# Shaping a minibinder against a thioredoxin domain-containing protein

The target is a thioredoxin domain-containing protein.

Target sequence: MKKVRPLNVAGRKVGVVGLDELLEERGRELAQLPPEAARKEMLEALSRDNYIPAGVRDAYGEAFYRELLRFAGLPVPTDDQAEPTVVILGPGCAQCDNLERTVLEILNQEGLQAVVEHVRDPAAIGEMGIVAVPALMVGRRVLFAGRVPPKGQVRKLLLSALGPSGSHGDER

Starting binder: RKRKRYRVFSLNLFLKKDESKEQIKKAFNQVKEAIKNGYFVLIDKDEDGNIIFSMYKKEEEVQ

Co-folded model of the target and the binder:
Amino acid sequence: MKKVRPLNVAGRKVGVVGLDELLEERGRELAQLPPEAARKEMLEALSRDNYIPAGVRDAYGEAFYRELLRFAGLPVPTDDQAEPTVVILGPGCAQCDNLERTVLEILNQEGLQAVVEHVRDPAAIGEMGIVAVPALMVGRRVLFAGRVPPKGQVRKLLLSALGPSGSHGDER
Amino acid sequence: RKRKRYRVFSLNLFLKKDESKEQIKKAFNQVKEAIKNGYFVLIDKDEDGNIIFSMYKKEEEVQ
């Protein structure tokens, strides 16, 4: 079974098929090539199992090359597109699971990129300063706690908290 | 007592309308492999006819 590896490419988190296997099999060899040659080889190898649109082929090549450098233990150019974290807090009750689904739907519908975490352990929830669940946070900002607002309000709160990063040009 | 944390990963695949048959096959291959890797998939279409695959996976963090 080929692994699917999440990569940030052209403002989107994409699932790349076969990258881990390529690195395990040819990574040392590829790391010895000039950068342009390594990118070309990786693009050719991975294009067999991955949809790589022509307009973003260079961005894919750059993302693949960063992973090659990381595999080889070489210095990796900084990627400034760190994703914000959305945290859902609550034990595995139906309201908390519904909130998780609602958040994922909103992120998809609005084209927003974020890491979603669900913290279920009451001790961990308390350590984060949350005394009422279900709760929703972005970074350290509590959007609500104790009562889940209607979906439209949840969307408004998420857009407000994530809006500065929403201009990644990935609406296509 | 065990702490249970989940990370939910969201992946997007944006398939442009009017792509070649060969490119469409690659997009569906990625979706198929994501399903095998435990992702749930939602499919949507934008106003221009492009297909958006949104793939979600829960992974437990070991505590």

Every structure and binding outcome here is a prediction from a computed model, not a measurement.

## Trial 1: Q30K and S54M

Together, Q30K and S54M are predicted to impair binding severely. Binder Q30, in the helix, hydrogen-bonds to target N50 and to the backbone of target G15 and Y51, while binder S54, in strand 3, only grazes target N108. The variant cannot be placed reliably, so its contacts are unknown. Lysine cannot both donate and accept hydrogen bonds as glutamine's amide does, a plausible cause, though neither mutation is isolated. The starting design remains the incumbent, the best so far.

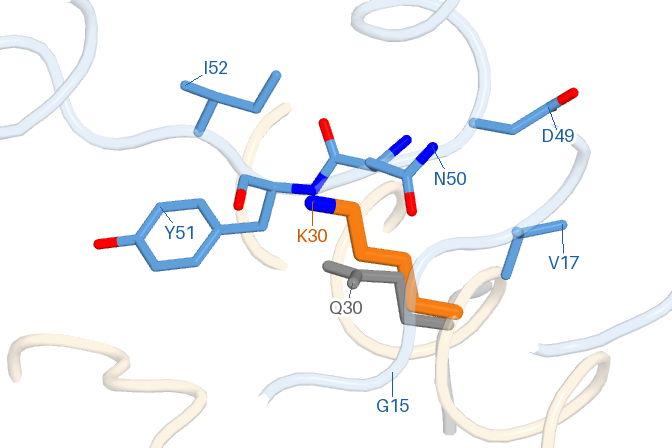
Q30K laid onto the earlier pose near target G15, N50 and Y51, with the old side chain gray, the new one orange and target residues blue. Throughout, dashed lines are the polar contacts of just the one model drawn; the text counts only contacts that most of the models share.

## Trial 2: R3P and D44S

With R3P and D44S, computed binding goes up. Neither original residue has a steady target contact. The new loop proline brushes target R120, while S44, in binder strand 2, still has no lasting partner. Nearby, binder R5 gains contact with target V119, and binder Y6 hydrogen-bonds to target H118. Proline may stiffen the approach to strand 1, but the credit cannot be divided. Both mutations are carried forward.

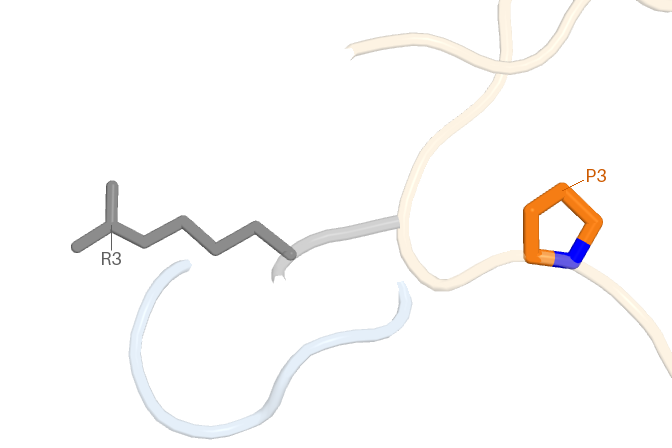
R3P, with the old binder laid onto the new pose and no target residue close enough to draw.

## Trial 3: E33L and I51L

The pair E33L and I51L is expected to hurt. Binder E33, in the helix, rests against target V17, and leucine additionally reaches target K2 and V4. Binder position 51, in strand 3, has no steady target contact either way. However, binder N29 loses its hydrogen bond to the target D49 backbone. The helix may sit less well, through either mutation, and both are dropped.

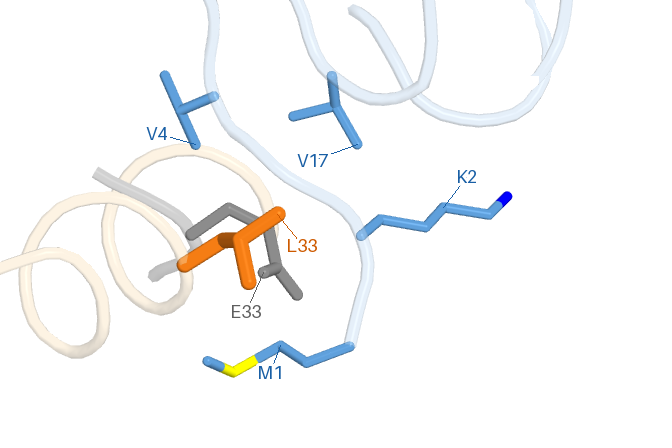
E33L beside target M1, K2, V4 and V17.

## Trial 4: K4R

The K4R variant is expected to be a weaker binder. Binder K4, in the opening loop, pairs backbone to backbone with target R120 and D121. Arginine instead pairs with target H118 and forms salt bridges with D97 and E100, while approaching the positive R120. The pose shifts, and binder Y6 trades its backbone partner, target H118, for V116. The altered strand pairing probably costs more than the salt bridges return, and K4 stays.

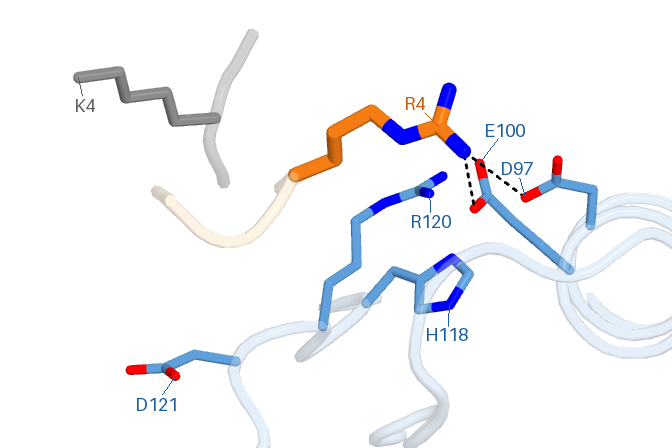
K4R among target D97, E100, H118, R120 and D121.

## Trial 5: L13M and N37D

Combining L13M and N37D sends computed binding sharply down. At binder position 13, in strand 1, both side chains lie against target Y51. Binder N37, in the helix, hydrogen-bonds to the backbone of target K2 and V4, whereas aspartate keeps only the V4 bond. Losing the amide's donor group could explain this, although methionine may contribute to the decline. Neither is kept.

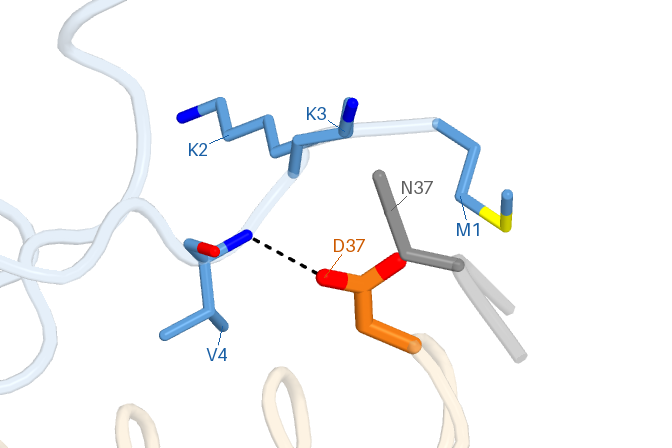
N37D next to target M1, K2, K3 and V4.

## Trial 6: I52R

I52R is predicted to improve binding. Isoleucine, in binder strand 3, makes no lasting target contact. Arginine hydrogen-bonds to the target Q109 backbone, lies against target G111, and bonds through its own backbone to target N108. A long side chain rich in donors seems well suited to the exposed carbonyls at the end of this target helix. R52 joins the incumbent.

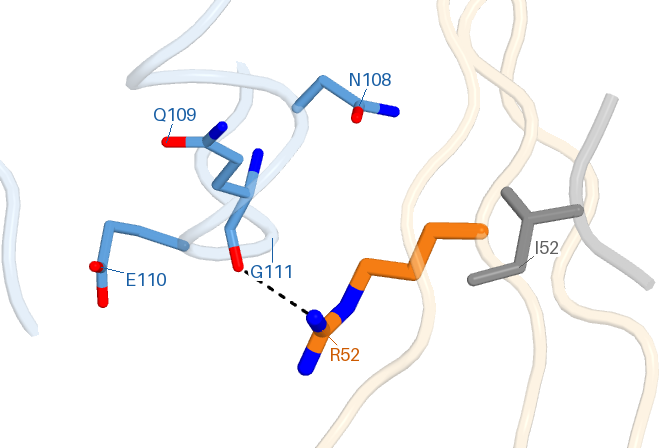
I52R with target N108, Q109, E110 and G111.

## Trial 7: P3E

P3E is expected to hurt badly. In the incumbent, the backbone of binder P3 hydrogen-bonds to target R120. Glutamate touches target V119 but sits near the negative target E117, and binder K4 loses its pairing with target R120 and D121. Charge repulsion and a looser loop are both plausible causes. Proline is retained.

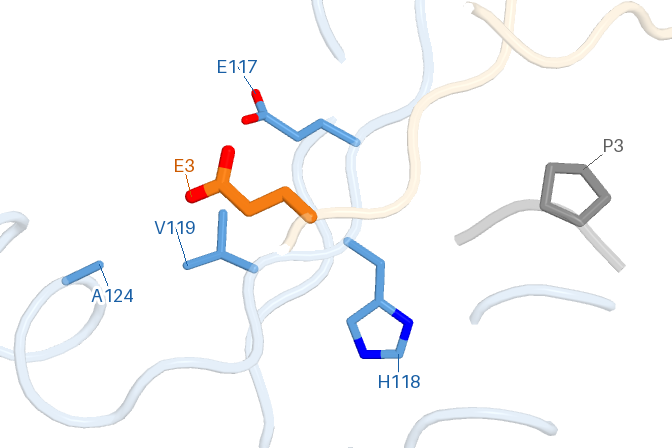
P3E near target E117, H118 and V119, with the old binder laid onto the new pose.

## Trial 8: F40R

Computed binding falls steeply with F40R. Binder F40, in strand 2, leans on target L104, while arginine finds no steady partner. Binder K4 and Y6 also switch backbone partners as in trial 4. A charged group is probably a poor cover for this hydrophobic spot, and the incumbent stands.

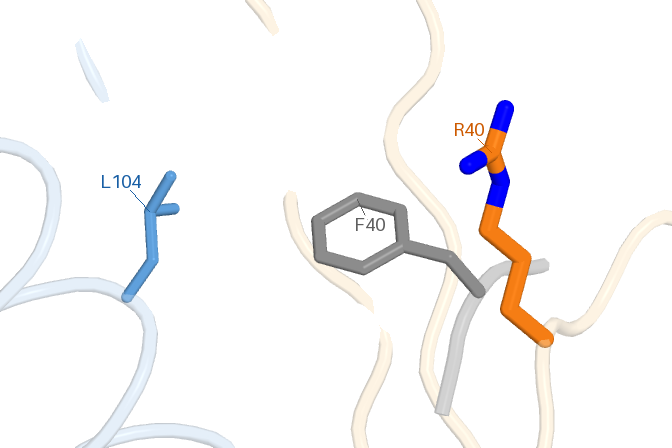
F40R beside target L104.

## Trial 9: R5E

R5E is predicted to impair binding greatly. Binder R5, in strand 1, lies across target E117 and V119 and forms a salt bridge with E117. Glutamate keeps only the V119 contact, and neighboring binder K4 loses its backbone pairing. Reversing the charge likely turns attraction into repulsion. R5 stays.

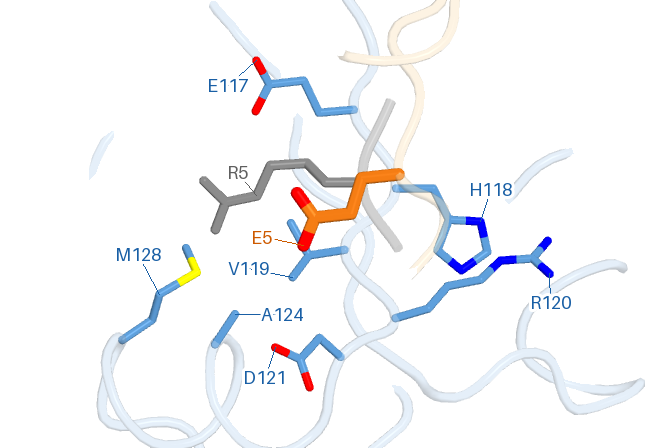
R5E alongside target E117, V119, R120 and D121.

## Trial 10: R7N

R7N is expected to give a much weaker binder. Binder R7, on the same face of strand 1 as R5, also forms a salt bridge with target E117 and rests against target V115. The shorter, neutral asparagine still touches E117 but loses both the bridge and V115. Reach and charge both appear to matter, and the incumbent keeps R7.

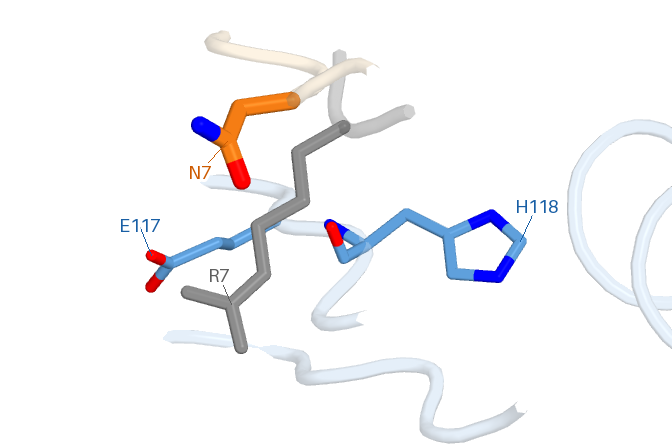
R7N near target E117 and H118, with the old binder laid onto the new pose.

## Trial 11: Y6H and F14I

Y6H with F14I leaves predicted binding about the same. Both sit in binder strand 1. Histidine preserves tyrosine's hydrogen bond to target E100 and its backbone pairing with target H118, while a side-chain bond moves from H118 to target R120. Binder F14 only skims target Y51, and isoleucine meets target R12 instead. Either polar ring may serve at position 6, though the mutations could offset each other. Neither is adopted.

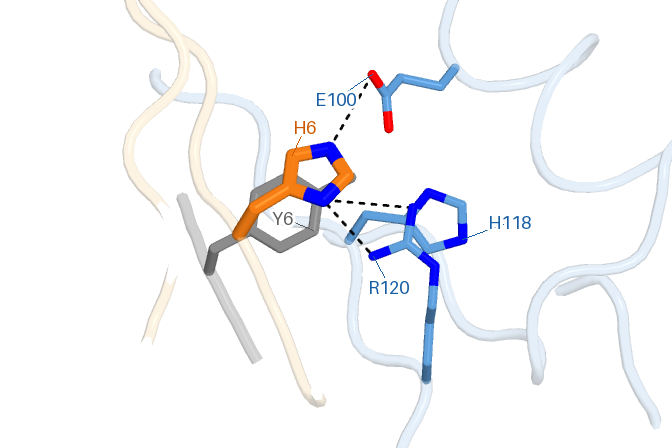
Y6H with target E100, H118 and R120.

## Trial 12: R7V and Q30E

R7V and Q30E together are expected to hurt severely. The model finds no dependable placement for this variant. Valine cannot reproduce binder R7's salt bridge with target E117, and glutamate lacks the side-chain donor that binder Q30 offers the target backbone. Either loss could be responsible, and the incumbent is unchanged.

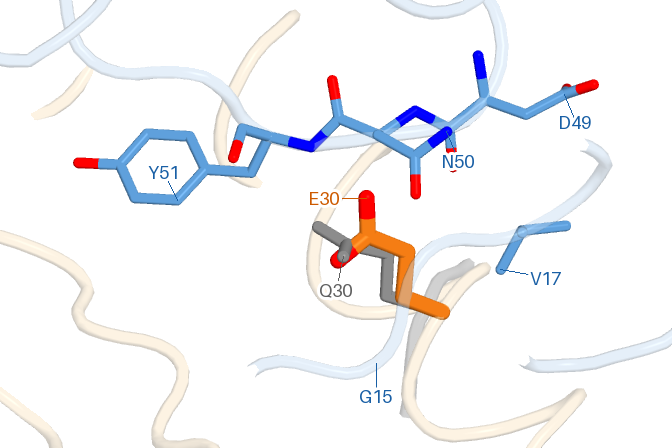
Q30E laid onto the earlier pose near target G15, V17, N50 and Y51.

## Trial 13: L11F

With L11F, computed binding goes far down. Binder L11, in strand 1, nestles among target P6, V14 and G15. Phenylalanine keeps these and adds target V4 and K13, but contacts elsewhere weaken, including binder F9 with target V115 and binder K4 with target D121. The larger ring may push the strand out of its best fit. Leucine is kept.

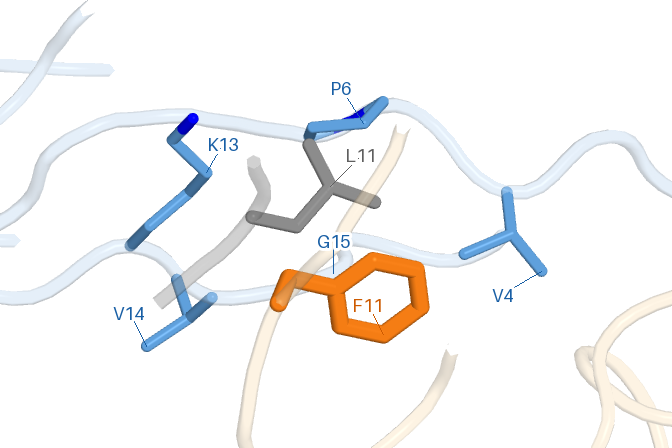
L11F among target V4, P6, K13, V14 and G15.

## Trial 14: S54T

S54T is expected to help. At this site in binder strand 3, serine and threonine both touch and hydrogen-bond to target N108, so the contacts do not explain the gain. Threonine's branched side chain generally favors strands and may steady this one. T54 is carried forward.

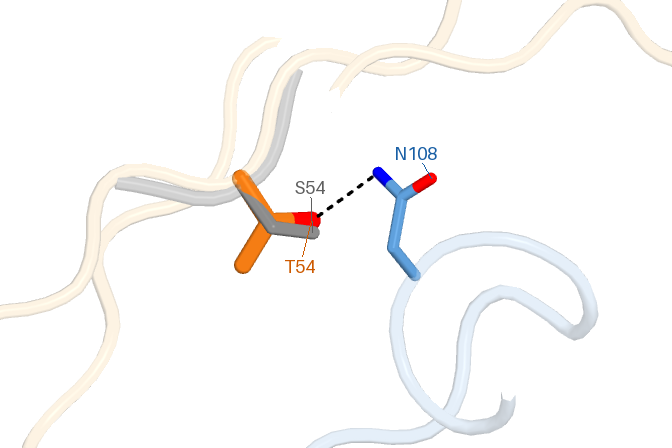
S54T beside target N108.

## Trial 15: L42P

L42P is predicted to impair binding heavily. Binder L42, in strand 2, covers target L104, E105 and N108, and its backbone hydrogen-bonds to N108. Proline scarcely reaches N108, and binder F40 also leaves L104. Lacking leucine's reach and a backbone NH, proline probably disrupts both the packing and the strand. L42 stays.

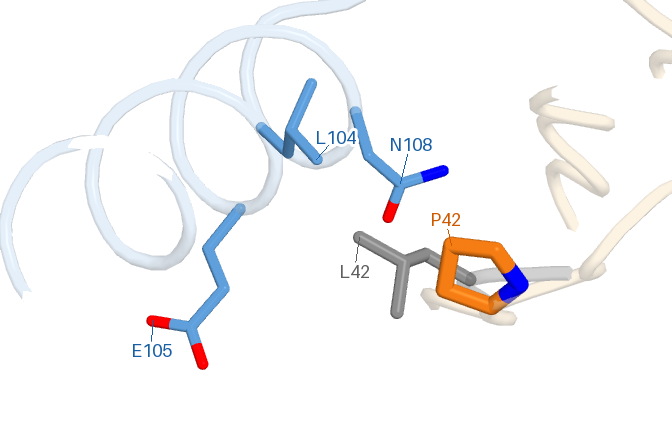
L42P facing target L104, E105 and N108.

## Trial 16: K4F

Computed binding is essentially unchanged by K4F. In the binder's opening loop, phenylalanine keeps lysine's backbone pairing with target R120 and D121. Set beside K4R, this suggests that preserving the pairing matters more here than side-chain charge. The incumbent keeps K4.

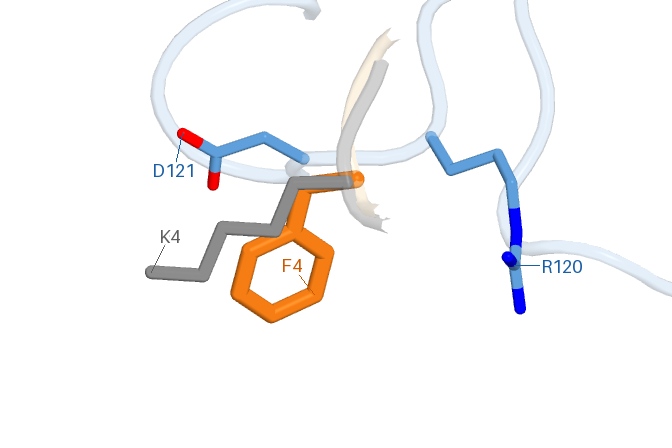
K4F next to target R120 and D121.

## What the predictions favor

The best design is that of trial 14. It carries R3P, D44S, I52R and S54T and is expected to be a much stronger binder than the start.

Final binder: RKPKRYRVFSLNLFLKKDESKEQIKKAFNQVKEAIKNGYFVLISKDEDGNIRFTMYKKEEEVQ

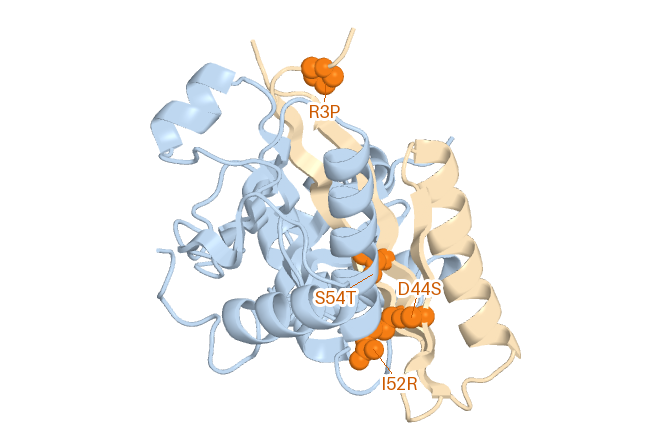
The whole final complex, with the target pale blue, the binder pale orange and side chains that differ from the start as orange spheres.

The predictions favor a binder whose opening loop and first strand pair with the target backbone: binder K4 with target R120 and D121, Y6 with target H118, and V8 with target V116. Along this stretch they favor proline at binder position 3, arginines at 5 and 7 facing target E117, a hydrogen-bonding ring at 6, and leucine over phenylalanine at 11.

In the binder helix, the amides Q30 and N37 bond to the target backbone and appear worth keeping, although they change only in paired mutations. Binder L13, L15, Q23 and A27 gather around target Y51, a patch that remains largely untested. Against the target helix, the models favor hydrophobic binder F40 and L42 over target L104, threonine at 54 beside target N108, and arginine at 52 reaching the target Q109 backbone.

The predictions argue against acidic residues near target E117, arginine in place of binder F40, proline at binder position 42, and side chains that gain local contacts while disturbing the strand pairing.